Engineer: The target is the N-acetyltransferase domain of human histone acetyltransferase KAT2A.

Target sequence: VIGNSLTPKANRRVLLWLVGLQNVFSHQLPRMPKEYIARLVFDPKHKTLALIKDGRVIGGICFRMFPTQGFTEIVFCAVTSNEQVKGYGTHLMNHLKEYHIKHNILYFLTYADEYAIGYFKKQGFSKDIKVPKSRYLGYIKDYEGATLMECELN

Starting minibinder: GLSVEVSYGIMKDGDKEILYIPIEIDGINVLIKVIIDKNGNQIIQIFSEDDELTKEEIKAIKKALRKLIKKNKKDKKLVRILRDVIKKLEKLQ

Folding the sequences together gives this model.
């Protein structure tokens, strides 16, 4: 899991990996504004689980943790087109779930577009929302045409 | 020519502002980081996967930054910062 540190001594390699992540997300999410993707990827409050193959970023899951609210928002999830059929999306999600269980956060929330619903269902997400609306309202970004989905972690 | 993609994001760190300009040049990742303190002093840092930018890469980045300036001409602060970045790139040629 990587994220931007605003300190002057930020690791050069991490910064270049964040550029790679922004590029993967913008290529795979062409309807999302590039400036919005860049802002969230470099925002210190957002973290990304990066998938690196042969020194290159090929995928990731960008997320924001809300520990006081008891959930994490899944913001961007993508793998490069030539790597998509190799199970990396499931590997990323399984690692992300383990990371959150260790941090005592047991709920994921995401607004999924119509093309992502199938992927999220395979990862254990459903449209049945157990986290009360009062707990997430105002904390996560609602997108037109997207469906709110939830995963309860075991 | 080289294929260049560029965007930007602005962050605040206390009384400092930090502009991030992620750039992809034919699959090579580059980042331009501009730190602006409370007094308006600027530090421009350039990070590249290839250690040094070629003259062709610098020309392509400058062209992309000029397009970004044109797209954002109403944001006078951003335009000034991007022009200063272009000037720094010219000194590397």
């Amino acid at each position: 899991v990587i994220g931007n540190s605003l300190t002057p001594k930020a690791n050069r390699r991490v910064l270049l990996w964040l550029v790679g992540l922004q590029n993967v997300f913008s290529h795979q999410l062409p309807r999302m504004p590039k400036e919005y993707i860049a802002r969230l990827v470099f925002d210190p409050k957002h973290k990304t689980l990066a998938l690196i193959k042969d020194g290159r970023v090929i995928g990731g899951i960008c997320f924001r943790m809300f520990p006081t609210q008891g959930f994490t928002e899944i913001v961007f999830c993508a793998v490069t087109s030539n790597e998509q059929v190799k199970g990396y999306g499931t590997h990323l999600m399984n690692h992300l779930k383990e990371y959150h269980i260790k941090h005592n956060i047991l709920y994921f929330l995401t607004y999924a577009d119509e093309y992502a619903i199938g992927y999220f269902k395979k990862q254990g997400f459903s449209k049945d929302i157990k986290v009360p609306k009062s707990r997430y309202l105002g904390y996560i970004k609602d997108y037109e045409g997207a469906t709110l989905m939830e995963c309860e972690l075991n | 020519g080289l294929s260049v993609e560029v965007s930007y994001g602005i962050m605040k760190d206390g009384d400092k502002e930090i502009l991030y300009i992620p750039i992809e040049i034919d699959g090579i990742n580059v980042l331009i980081k501009v730190i602006i303190d409370k007094n308006g002093n600027q530090i421009i840092q350039i990070f590249s996967e290839d250690d040094e930018l070629t003259k062709e890469e610098i020309k392509a980045i400058k062209k992309a930054l000029r397009k970004l300036i044109k797209k954002n001409k109403k944001d006078k602060k951003l335009v000034r910062i991007l022009r200063d970045v272009i000037k720094k790139l010219e000194k590397l040629q």

Analyst: Every structure and binding outcome here is computed rather than measured.

Engineer: The first trial changes the binder's glutamate 5 to glutamine, aspartate 13 to leucine and proline 22 to methionine. Does that strengthen or weaken the complex?

Analyst: It greatly weakens the predicted complex, so the starting design remains the reference. There, Glu5 bonds with target His27 and Lys34, Asp13 rests on target Leu6, and Pro22 sits against target Val19, Gln22 and Phe42. The mutant cannot be placed reliably, leaving the cause unclear.

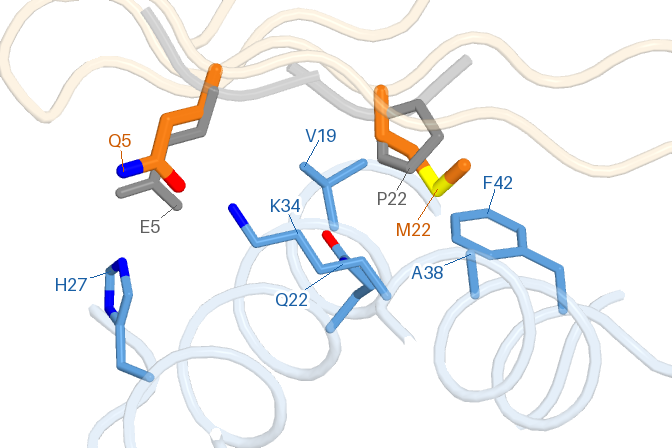
Proline 22 to methionine and glutamate 5 to glutamine, with old side chains gray, new ones orange, and target residues including Val19, His27, Lys34 and Phe42 blue. The close-ups each come from a single predicted structure, whose polar contacts are dashed; the text follows the consensus of the predictions, so the two can differ.

Engineer: Suppose the reference acquires only glutamate 5 to glutamine. Where would binding move?

Analyst: Probably nowhere, by prediction, so the reference stands. This first-strand position loses its hydrogen bond to target His27 and trades the salt bridge with target Lys34 for a hydrogen bond. The negative charge appears dispensable.

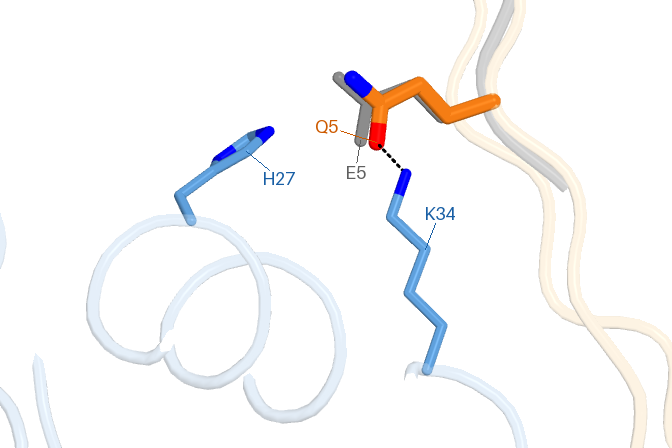
Glutamate 5 to glutamine, beside target His27 and Lys34.

Engineer: Which way does affinity move with glutamate 5 to histidine?

Analyst: Sharply downward in the prediction. His5 only grazes target Lys34 and makes no bond to target His27, while binder Asp13 and Ile18 lose target Leu6. The ring may be unable to reach partners that flexible glutamate and glutamine can.

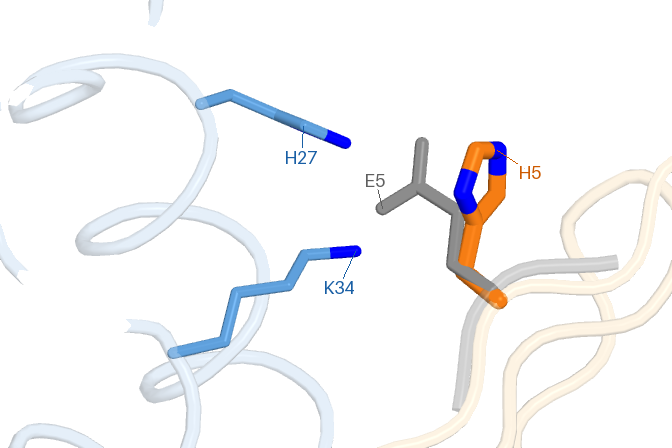
Glutamate 5 to histidine, beside target His27 and Lys34.

Engineer: Would serine 3 to asparagine, valine 6 to isoleucine, lysine 16 to arginine and isoleucine 23 to methionine be worth keeping together?

Analyst: Yes, predicted binding improves, and this becomes the reference. In the third strand, Lys16 had no stable partner, whereas Arg16 hydrogen-bonds to the backbone of target Leu6 and lies against target Pro8. Binder Ile6 and Met23 only brush the target, and Asn3 makes no lasting contact. Arginine is a plausible contributor, but it is not isolated.

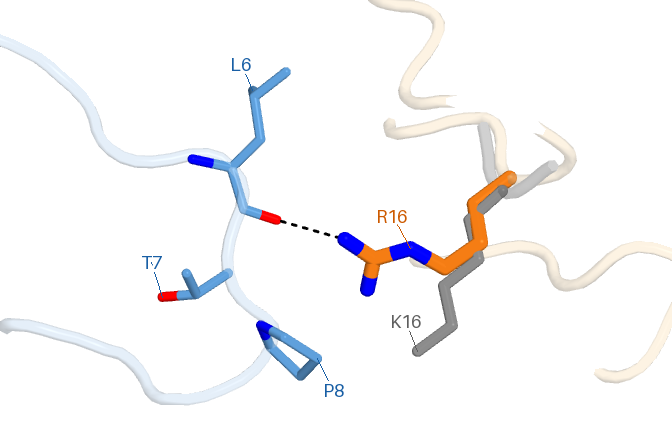
Lysine 16 to arginine, with target Leu6, Thr7 and Pro8.

Engineer: Do serine 7 to valine and isoleucine 25 to leucine strengthen or weaken the complex?

Analyst: They weaken it in the model, and both are dropped. Loop residue Ser7 hydrogen-bonds to target Gln22 and touches Lys34. Val7 loses that bond and meets target Lys34 and Glu35, while binder Glu5 and Arg16 also lose hydrogen bonds. Valine's branching may crowd the loop, though Leu25, without lasting target contact, could act through the fold.

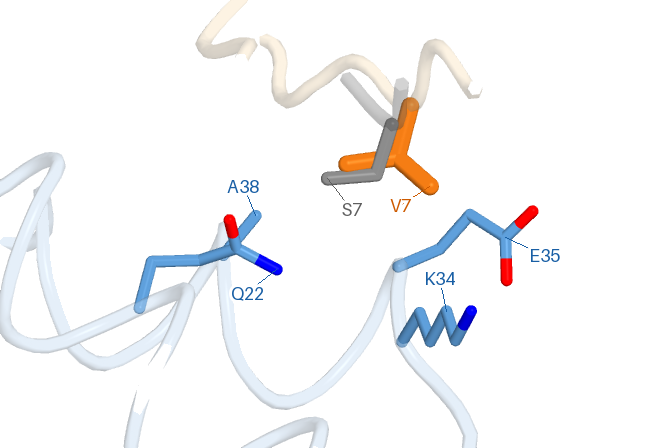
Serine 7 to valine, with target Gln22, Lys34, Glu35 and Ala38.

Engineer: If the reference takes serine 7 to alanine, where would binding go?

Analyst: Upward, the prediction says, making this the new reference. Ala7 also gives up target Gln22 but stays against Lys34. That hydrogen bond therefore seems unnecessary, and a small nonpolar side chain may fit more easily.

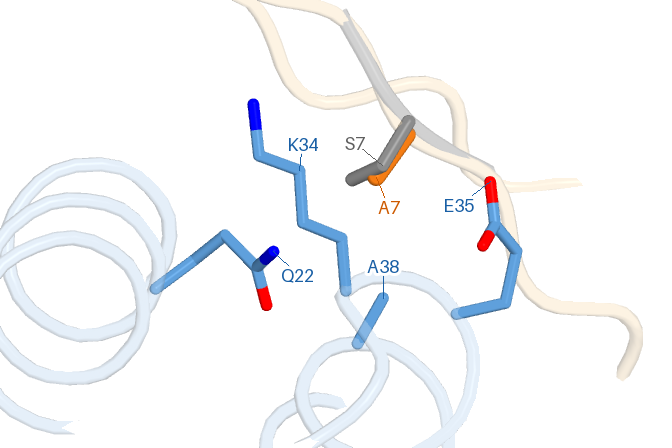
Serine 7 to alanine, with target Gln22, Lys34, Glu35 and Ala38.

Engineer: Which direction does affinity take with methionine 11 to aspartate?

Analyst: Predicted affinity falls steeply. From the second strand, Met11 nestles among target Leu6, Arg39, Phe42 and Asp43. Asp11 keeps Leu6 and bonds to target Asn4, but loses the remaining packing and puts a negative charge near Asp43. Repulsion and lost hydrophobic contact probably both matter.

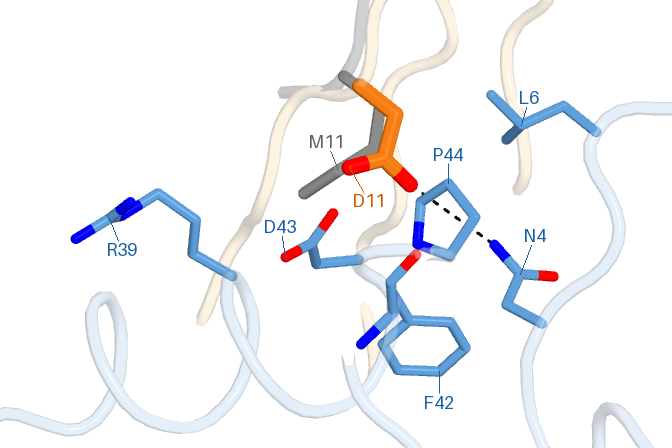
Methionine 11 to aspartate, with target Asn4, Leu6, Arg39, Phe42 and Asp43.

Engineer: Would proline 22 to valine, glutamate 24 to asparagine and leucine 31 to alanine be worth adopting?

Analyst: No, predicted binding declines severely, with no dependable bound arrangement. In the reference, strand residues Pro22 and Leu31 both cover target Val19 and Phe42, while Glu24 meets target Asn23 and His27. Shrinking leucine could uncover that hydrophobic patch, but this trial cannot separate the mutations.

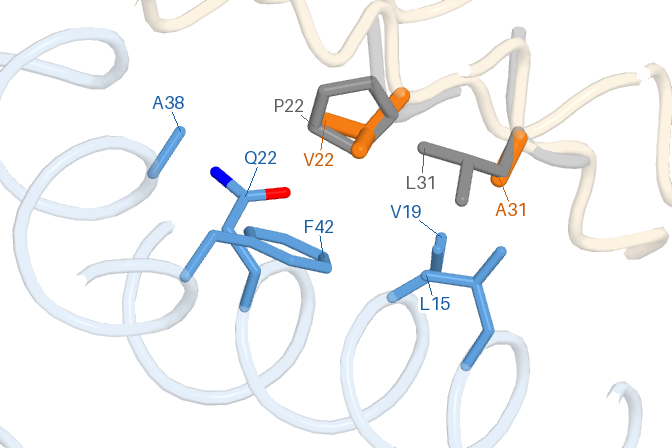
Proline 22 to valine and leucine 31 to alanine, with target Leu15, Val19, Gln22 and Phe42.

Engineer: Is the complex stronger or weaker with methionine 11 to phenylalanine and lysine 33 to arginine?

Analyst: Slightly stronger, as modelled, and both join the reference. Phe11 keeps methionine's partners, so an aromatic ring seems to fit. In the fourth strand, Lys33 only skimmed the target, whereas Arg33 hydrogen-bonds to the backbone of target Thr7 and Pro8. Either mutation could supply the gain.

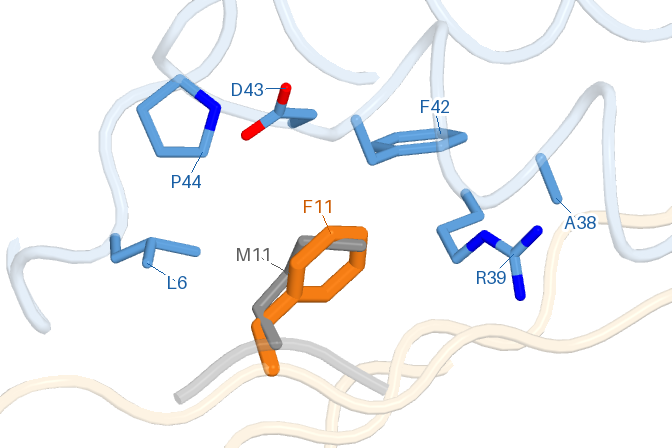
Methionine 11 to phenylalanine, with target Leu6, Arg39, Phe42 and Asp43.

Engineer: Suppose we add tyrosine 8 to leucine, glutamate 24 to aspartate and isoleucine 43 to leucine. Where would binding move?

Analyst: Slightly upward in the prediction, so all are carried forward. Leu8 touches target Glu35 more lightly than tyrosine did, Asp24 retains target Asn23 and His27, and binder position 43 still has no stable target partner. Binder Tyr20 gains a bond to the backbone of target Ser5, but the contacts offer no clear explanation.

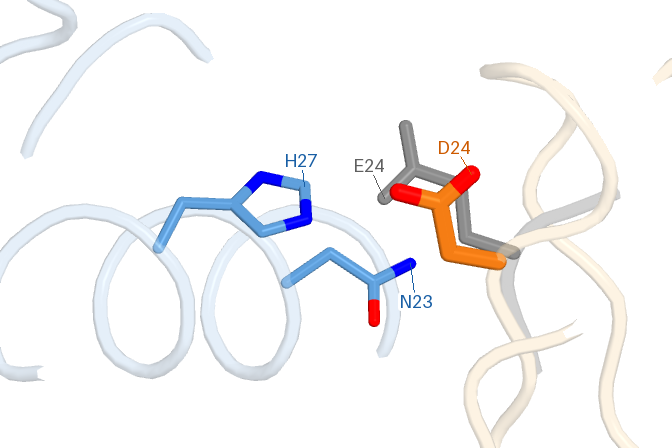
Glutamate 24 to aspartate, beside target Asn23 and His27.

Engineer: Which way does affinity go with asparagine 29 to glutamine?

Analyst: Downward, as computed. This fourth-strand residue stays on target Val19 but loses its hydrogen bond to target Asn23. Binder Met23 loses its backbone bond there too, and binder Asp24 switches its bond from target His27 to Asn23. The longer amide seems to disturb a closely spaced polar network.

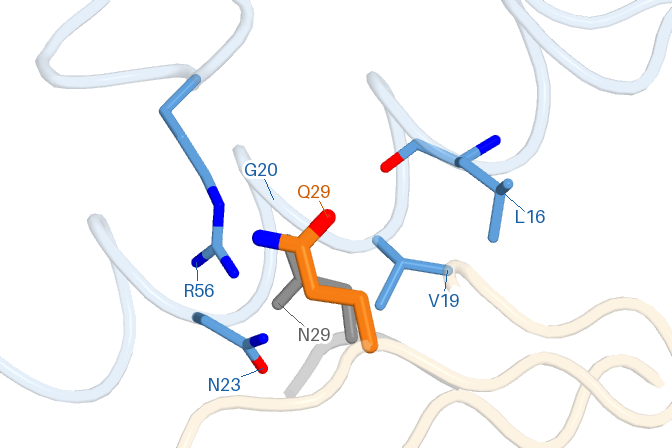
Asparagine 29 to glutamine, with target Leu16, Val19, Gly20 and Asn23.

Engineer: Are phenylalanine 11 to methionine, arginine 16 to isoleucine and isoleucine 18 to tyrosine worth keeping?

Analyst: Not especially; predicted binding barely changes, and the reference stays. Met11 keeps the same partners, and Ile16 loses target Pro8. Where Ile18 grazed target Leu6, Tyr18 lies against target Leu6 and Thr7 and bonds to their backbone. Gains and losses may cancel.

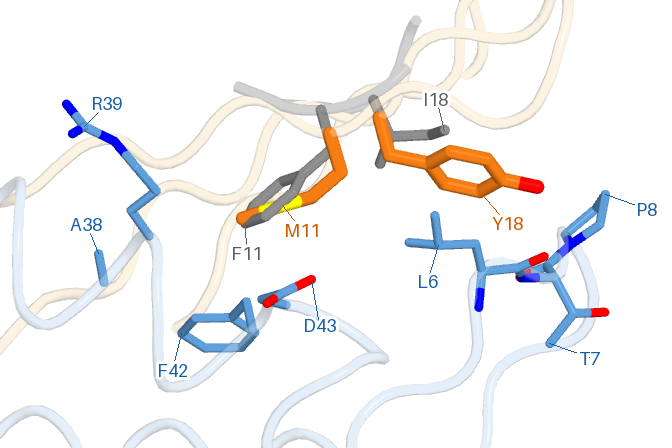
Phenylalanine 11 to methionine and isoleucine 18 to tyrosine, with target Leu6, Thr7, Arg39 and Phe42.

Engineer: Do alanine 7 to asparagine and isoleucine 35 to tyrosine strengthen or weaken the complex?

Analyst: They weaken the modelled complex. Asn7 adds hydrogen bonds to target Gln22 and the Lys34 backbone. Tyr35 keeps isoleucine's contact with target Pro8 and bonds to the backbone of target Leu6 and Thr7. However, binder Phe11, Arg16 and Tyr20 each lose packing on that target loop, so the larger residues may displace useful contacts.

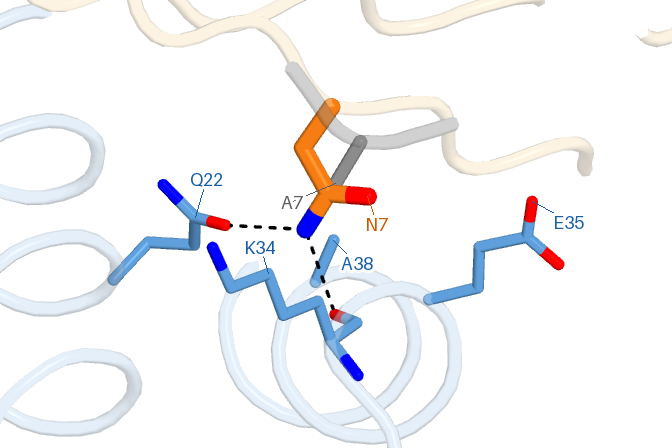
Alanine 7 to asparagine, with target Gln22, Lys34, Glu35 and Ala38.

Engineer: If the reference acquires arginine 16 to tryptophan, arginine 33 to lysine and glutamine 45 to methionine, where would binding head?

Analyst: Far downward, by prediction. Trp16 still meets target Pro8, and binder position 45 remains peripheral. Lys33 keeps the backbone bond to target Thr7 but loses the one to Pro8, and binder Tyr20 loses its bond to target Ser5. These modest changes do not fully explain so large a drop.

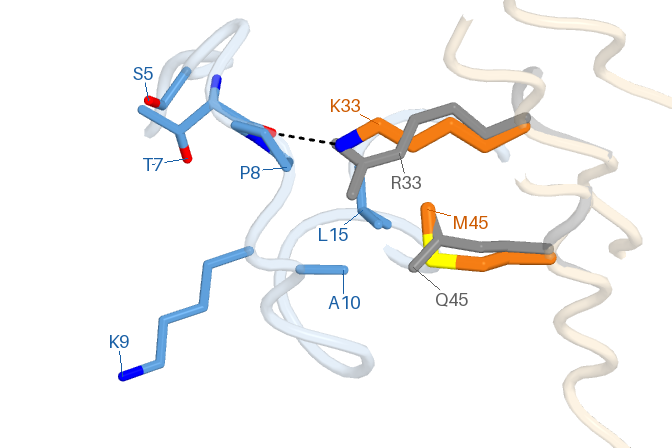
Arginine 33 to lysine and glutamine 45 to methionine, with target Ser5, Thr7, Pro8 and Ala10.

Engineer: Which way does affinity move with glycine 27 to aspartate?

Analyst: Predicted affinity stays about level, so glycine remains. This loop position bonds to target Arg56 through its own backbone in both versions, which probably explains why the side chain adds little.

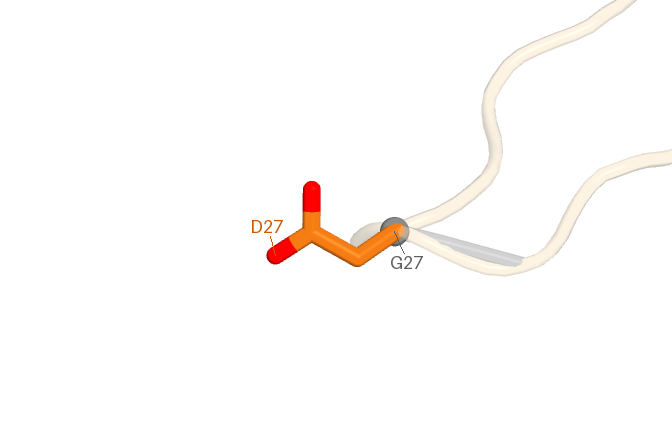
Glycine 27 to aspartate, with no target residue close enough to be drawn.

Engineer: Which design is best overall?

Analyst: The reference that last gained Leu8, Asp24 and Leu43, which is predicted to bind far better than the start. It also carries Asn3, Ile6, Ala7, Phe11, Arg16, Met23 and Arg33.

Final sequence: GLNVEIALGIFKDGDREILYIPMDIDGINVLIRVIIDKNGNQLIQIFSEDDELTKEEIKAIKKALRKLIKKNKKDKKLVRILRDVIKKLEKLQ

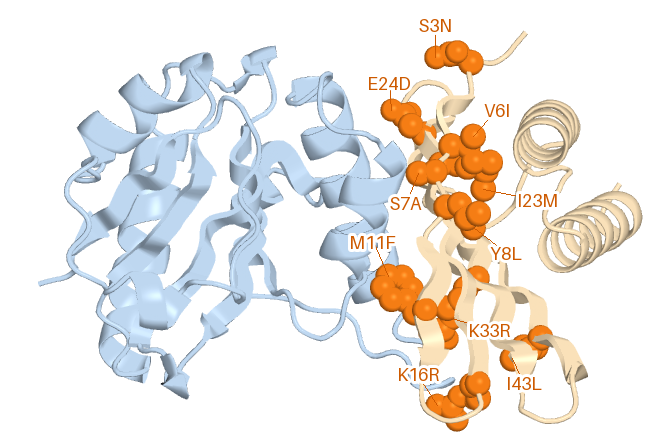
The whole final complex, with the target pale blue, the binder pale orange and side chains that differ from the start as orange spheres.

Engineer: What does this target want from a binder?

Analyst: The predictions favor hydrophobic cover for target Leu6, Leu15, Val19 and Phe42, supplied by binder Tyr20, Pro22, Leu31, Phe47 and phenylalanine or methionine at 11. Around that core, they favor small alanine at binder position 7, glutamate or glutamine at 5, and Asn29 with an acidic residue at 24 facing target Asn23 and His27. Binder Arg16 and Arg33 engage the target loop around Pro8, though neither is tested alone, while binder Glu49 and Asp51 pair with target Arg56 and Arg12.

In the binder, the predictions argue against aspartate at 11, histidine at 5 and glutamine at 29 and, less certainly, against enlarging position 7 or disturbing Pro22 and Leu31. Extra hydrogen bonds seem to offer little when they cost existing packing.